The target is a heme-binding protein from Mycobacterium.

Target sequence: MIPSCAACLILAPSAVAAPDPCSASGVAATASGVLNSASGYLDGHPDVNNVLTSAVNQSPAEAKSSVRGYFLSHVGEALELKGIAQPLLDLKGRCNSSVSPDQLAALFDALSAN

Starting nanobody (VHH), numbered sequentially along the chain: QVQLQESGGGLVQAGGSLRLSCAASGRTFGIDAMGWYRQAPGKERELVATIIPDLEPLYADSVRGRFTIARDNAKNTVYLQMNSLNPEDTAVYYCNAIQYDYSLKEFVDYWGQGTQVTVSS

All structures and effects on binding described here are computed, and however reasonable they look, none has been measured.

The first candidate is I52L in the nanobody's CDR2, where isoleucine rests against target L79 and K82. The change is expected to reduce affinity, so the starting sequence remains the working design. The variant has no reliable placement on the target. Leucine is the same size as isoleucine but branches farther from the backbone, which suggests that shape matters here as well as hydrophobicity.

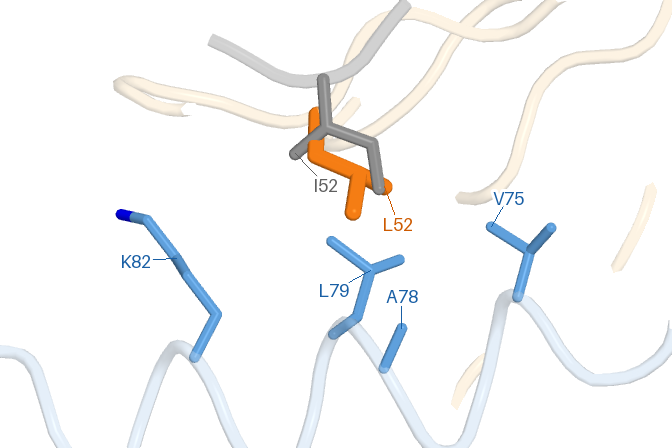
I52L is shown with the old side chain in gray, the new one in orange, and target V75, A78, L79 and K82 in blue. Here and below, any dashes link polar atoms that lie close in one sampled model; the text counts only contacts that most of the models share.

A33W replaces a CDR1 alanine that sits against target L79. Predicted affinity falls, and alanine stays. The model cannot settle on a binding arrangement for this variant, perhaps because an indole ring does not fit where a methyl group meets the target helix.

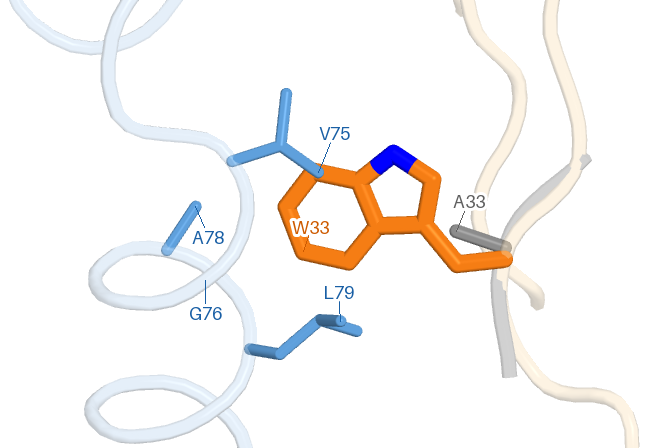
A33W is laid onto the earlier design's pose, beside target V75, G76, A78 and L79.

L58I alters a CDR2 leucine that only grazes target R68, F71 and L72. This candidate is expected to reduce affinity and is set aside. Its contacts are too uncertain to describe. The leucine's light touch does little to explain the loss, though branching next to the backbone might disturb this stretch of CDR2.

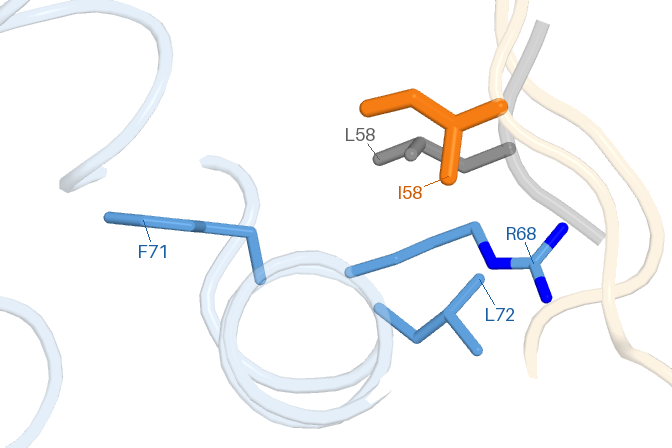
L58I appears with target R68, F71 and L72.

In CDR3, D109W puts tryptophan in place of an aspartate that has no consistent contact with the target. It is expected to enhance affinity greatly and becomes part of the working design. W109 itself just brushes target V75 and G76, but binder F107 gains packing against target E80, while binder I98 loses its contact with target V75. The direct contact seems too light to account for so large a gain, so the ring may also act by shifting how CDR3 lies against the helix.

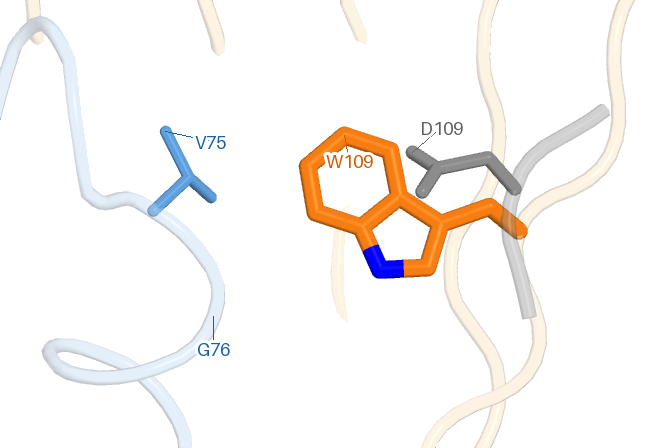
D109W is shown next to target V75 and G76.

L58V shortens the binder leucine that lightly meets target R68, F71 and L72. A large reduction in affinity is expected, and the working design keeps L58. No dependable pose emerges. Valine and isoleucine both branch at the beta carbon and both fare worse, so leucine's particular shape may be needed to support the local structure.

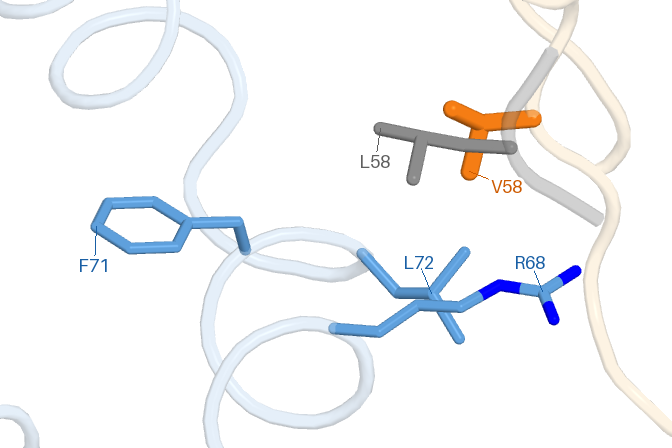
L58V is drawn with target R68, F71 and L72.

P53W changes the CDR2 proline whose backbone forms a hydrogen bond with target K82. Modelled affinity drops sharply, and the change is discarded. The variant cannot be placed with confidence. A backbone bond does not in itself require proline, but the rigid ring may hold the loop in a shape that a bulky, less constrained residue maintains poorly.

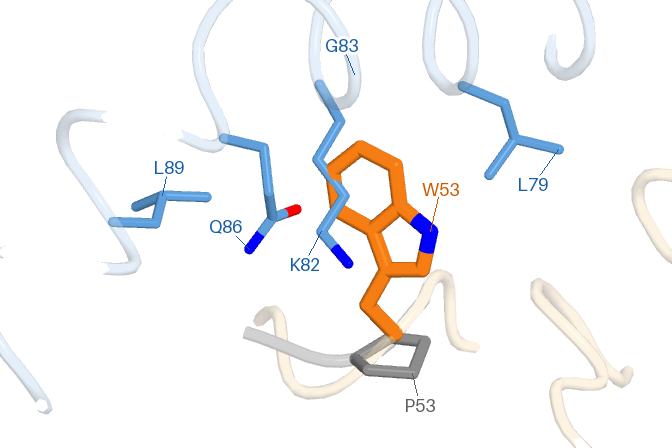
P53W is overlaid on the earlier design's pose, with target L79, K82, G83, Q86 and L89.

F107S swaps the CDR3 phenylalanine lying against target L79 and E80 for serine. This is expected to reduce affinity substantially, so F107 is retained. The resulting complex is too uncertain to read contacts from. A small polar side chain probably cannot cover L79 and the aliphatic part of E80 as the phenyl ring does.

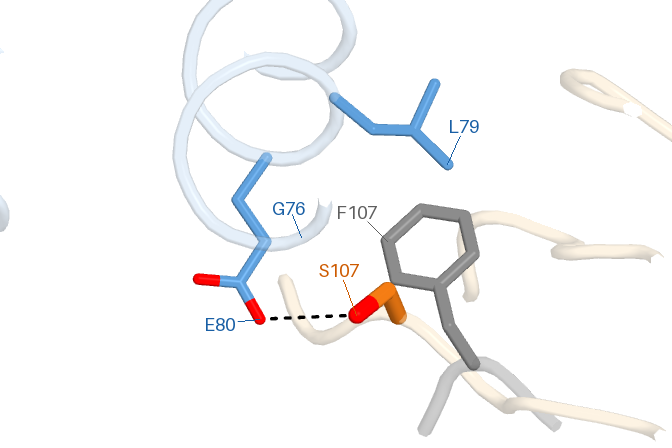
F107S is seen alongside target G76, L79 and E80.

W109S exchanges the binder tryptophan that skims target V75 and G76 for serine. The prediction is a steep loss of affinity, and W109 stays. Serine, like the original aspartate, makes no lasting contact with the target. The benefit of D109W therefore seems to come from the large aromatic side chain, since simply lacking the negative charge is not enough.

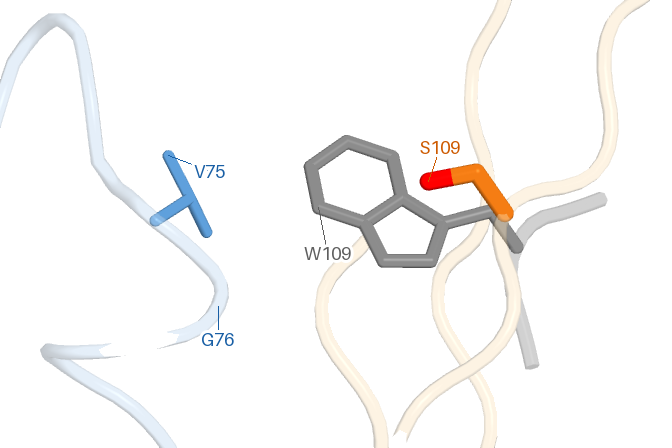
W109S is pictured with target V75 and G76.

F107I places a branched aliphatic residue where the binder's phenylalanine meets target L79 and E80. Affinity is expected to be much reduced, leaving the working design as it is. No trustworthy pose is found. Taken with the serine result, this suggests that being hydrophobic is insufficient and that the ring's reach or flat face matters.

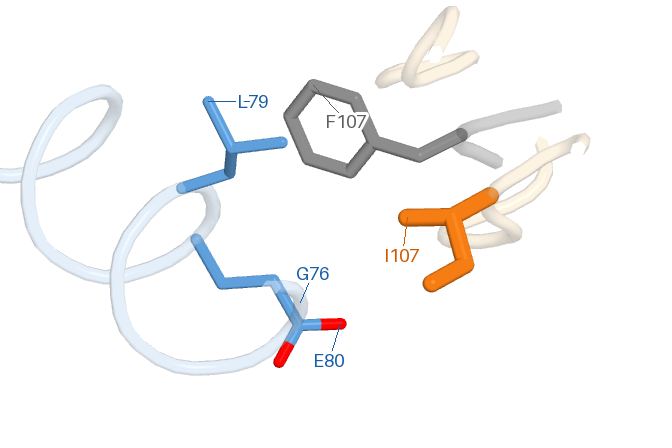
F107I is shown with target G76, L79 and E80.

A33V adds two methyl groups to the CDR1 alanine that touches target L79. The candidate is expected to reduce affinity markedly and is dropped. Its position on the target is unresolved. With both valine and tryptophan disfavored, there is probably little spare room around this alanine.

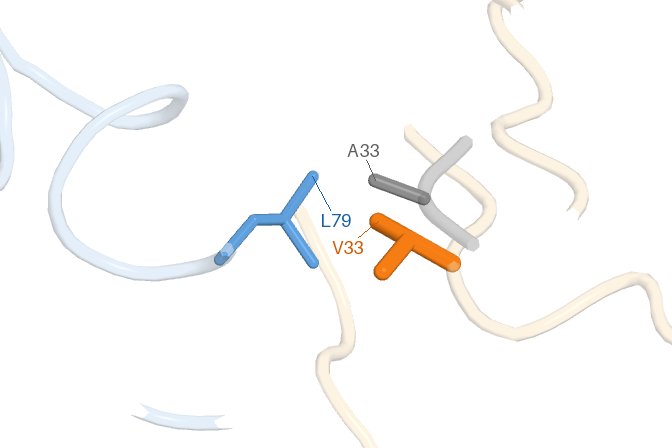
A33V appears beside target L79.

Y59V replaces a CDR2 tyrosine in glancing contact with target R68 and L72. It is expected to enhance affinity, and the working design now carries Y59V+D109W. V59 keeps a light contact with L72 and no longer reaches R68. These contacts do not explain the gain, although a smaller side chain might let neighboring residues settle more comfortably.

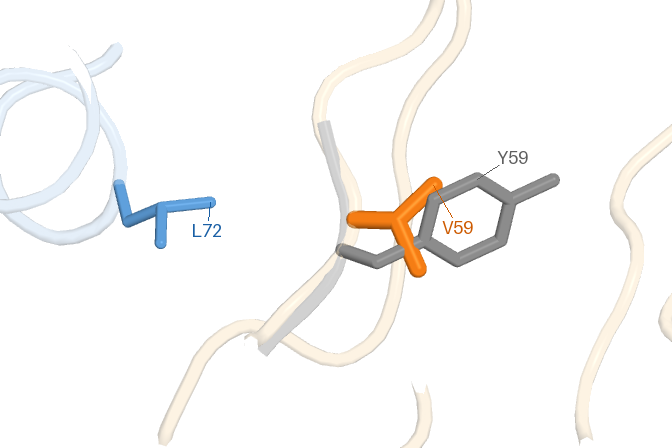
Y59V is drawn next to target L72.

S103R introduces arginine at a CDR3 serine with no stable partner on the target. Affinity is expected to stay about the same, and the change is not carried forward. Arginine finds no regular partner either. The position probably faces solvent, where added length and charge make little difference.

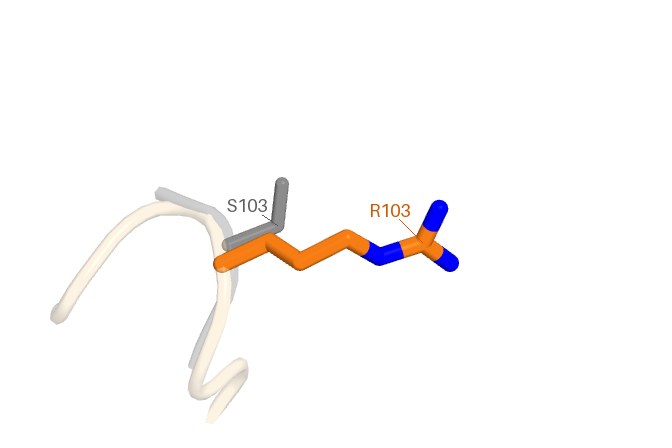
S103R is shown with no target residue near enough to draw.

P53W is now tried with V59 present, again replacing the binder proline whose main chain bonds to target K82. The expected result is a large reduction in affinity, so proline remains. The model gives no convincing arrangement of the complex. Whatever V59 contributes, it apparently does not make up for altering this part of the loop.

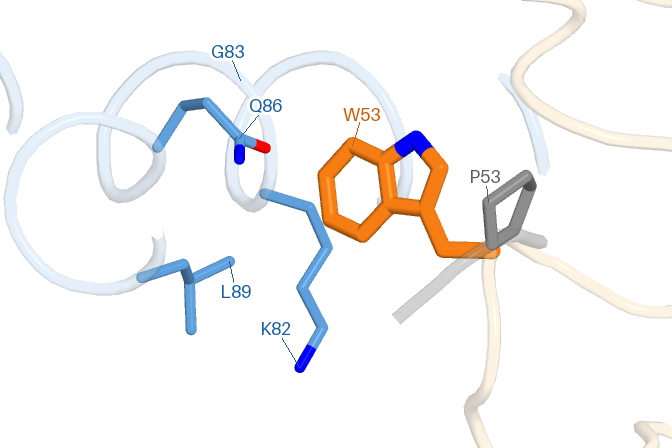
P53W is pictured with target K82, G83, Q86 and L89.

F107M substitutes a long, flexible side chain for the CDR3 ring that contacts target L79 and E80. This change is expected to reduce affinity and is not adopted. M107 only brushes L79 and loses E80, while binder T50 gains packing against target V75. Methionine seems to replace part of the ring's hydrophobic surface, which would fit a milder penalty than serine or isoleucine incurs in the earlier working design.

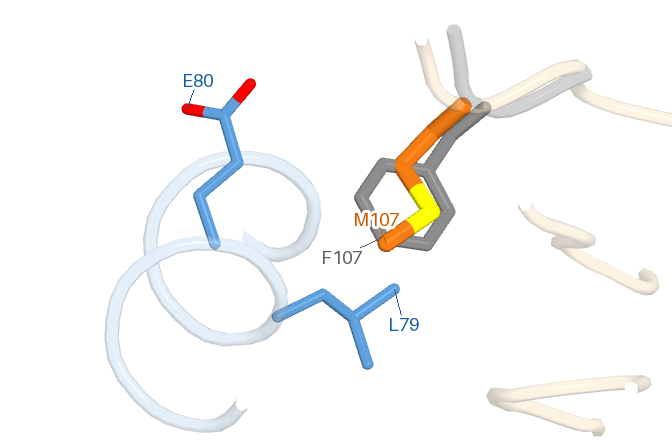
F107M is seen with target L79 and E80.

D54E lengthens by one methylene the CDR2 aspartate that forms a salt bridge with target K82. Enhanced affinity is expected, and E54 joins the working design. Glutamate preserves the salt bridge, adds packing against K82 and makes a hydrogen bond to target Q86. It also comes near the negative charge of target D90. The contacts allowed by the extra reach presumably outweigh that repulsion.

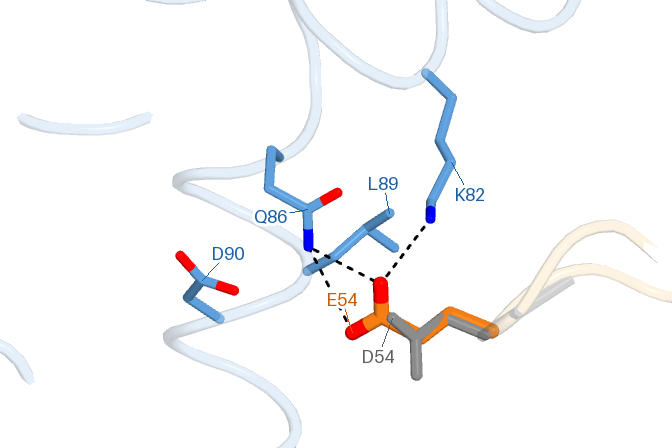
D54E is shown among target K82, Q86, L89 and D90.

With E54 next door, P53W once more replaces the binder proline that is hydrogen bonded through its backbone to target K82. It is expected to reduce affinity, and P53 is kept. This time the variant has a readable pose, in which W53 retains the backbone bond. Binder I52 also gains packing against target A78, and the backbone of binder V59 forms a hydrogen bond with target R68. The added contacts do not account for the loss, which may again reflect proline's role in shaping the loop.

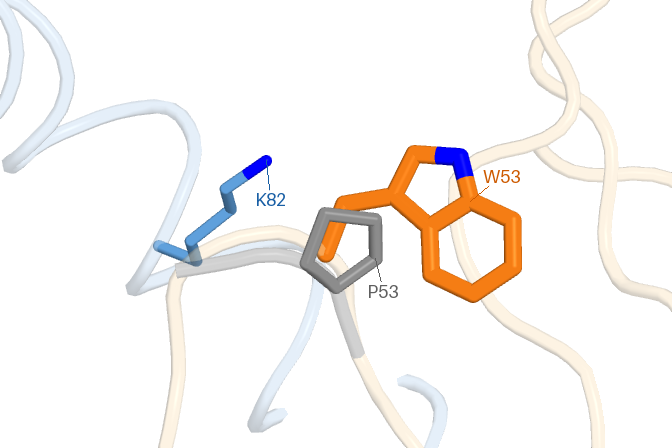
P53W is drawn beside target K82.

The best design overall is D54E+Y59V+D109W. It is expected to enhance affinity greatly over the starting nanobody, and its interface is predicted with moderate confidence.

Final sequence: QVQLQESGGGLVQAGGSLRLSCAASGRTFGIDAMGWYRQAPGKERELVATIIPELEPLVADSVRGRFTIARDNAKNTVYLQMNSLNPEDTAVYYCNAIQYDYSLKEFVWYWGQGTQVTVSS

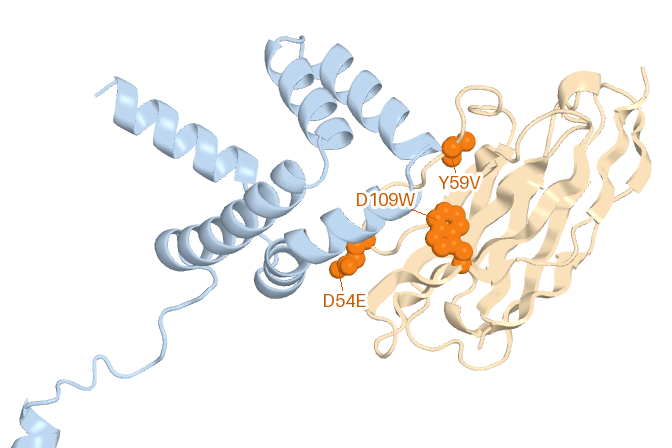
The whole final complex shows the target in pale blue and the binder in pale orange, with the changed side chains E54, V59 and W109 as orange spheres.

The predictions favor a binder that packs closely around target L79, using D32 and A33 from CDR1, I52 from CDR2, and I98 and F107 from CDR3. Where these positions are varied, the preferences are specific: a very small side chain at 33, isoleucine over leucine at 52, and an aromatic ring at 107 that also reaches target E80. Tryptophan is strongly favored over aspartate or serine at binder position 109, despite its light contact with target V75 and G76. Framework L47 extends the hydrophobic packing to target L72.

The other anchor is target K82, held by packing from binder I52 and L55, the backbone of P53 and an acid at 54. Glutamate is the preferred acid, probably because it also reaches target Q86. In the final model, target R68 forms a salt bridge with binder E56, in place of its starting partner D61, and a hydrogen bond with the backbone of binder P57, though no candidate tests those positions. Nearby on the binder, the predictions favor leucine at 58 and valine over tyrosine at 59.

The changes to avoid, by these predictions, are added bulk at binder position 33, beta branching at 58, tryptophan in place of P53, and loss of the rings at 107 and 109. Arginine at 103, away from the target, offers no expected gain.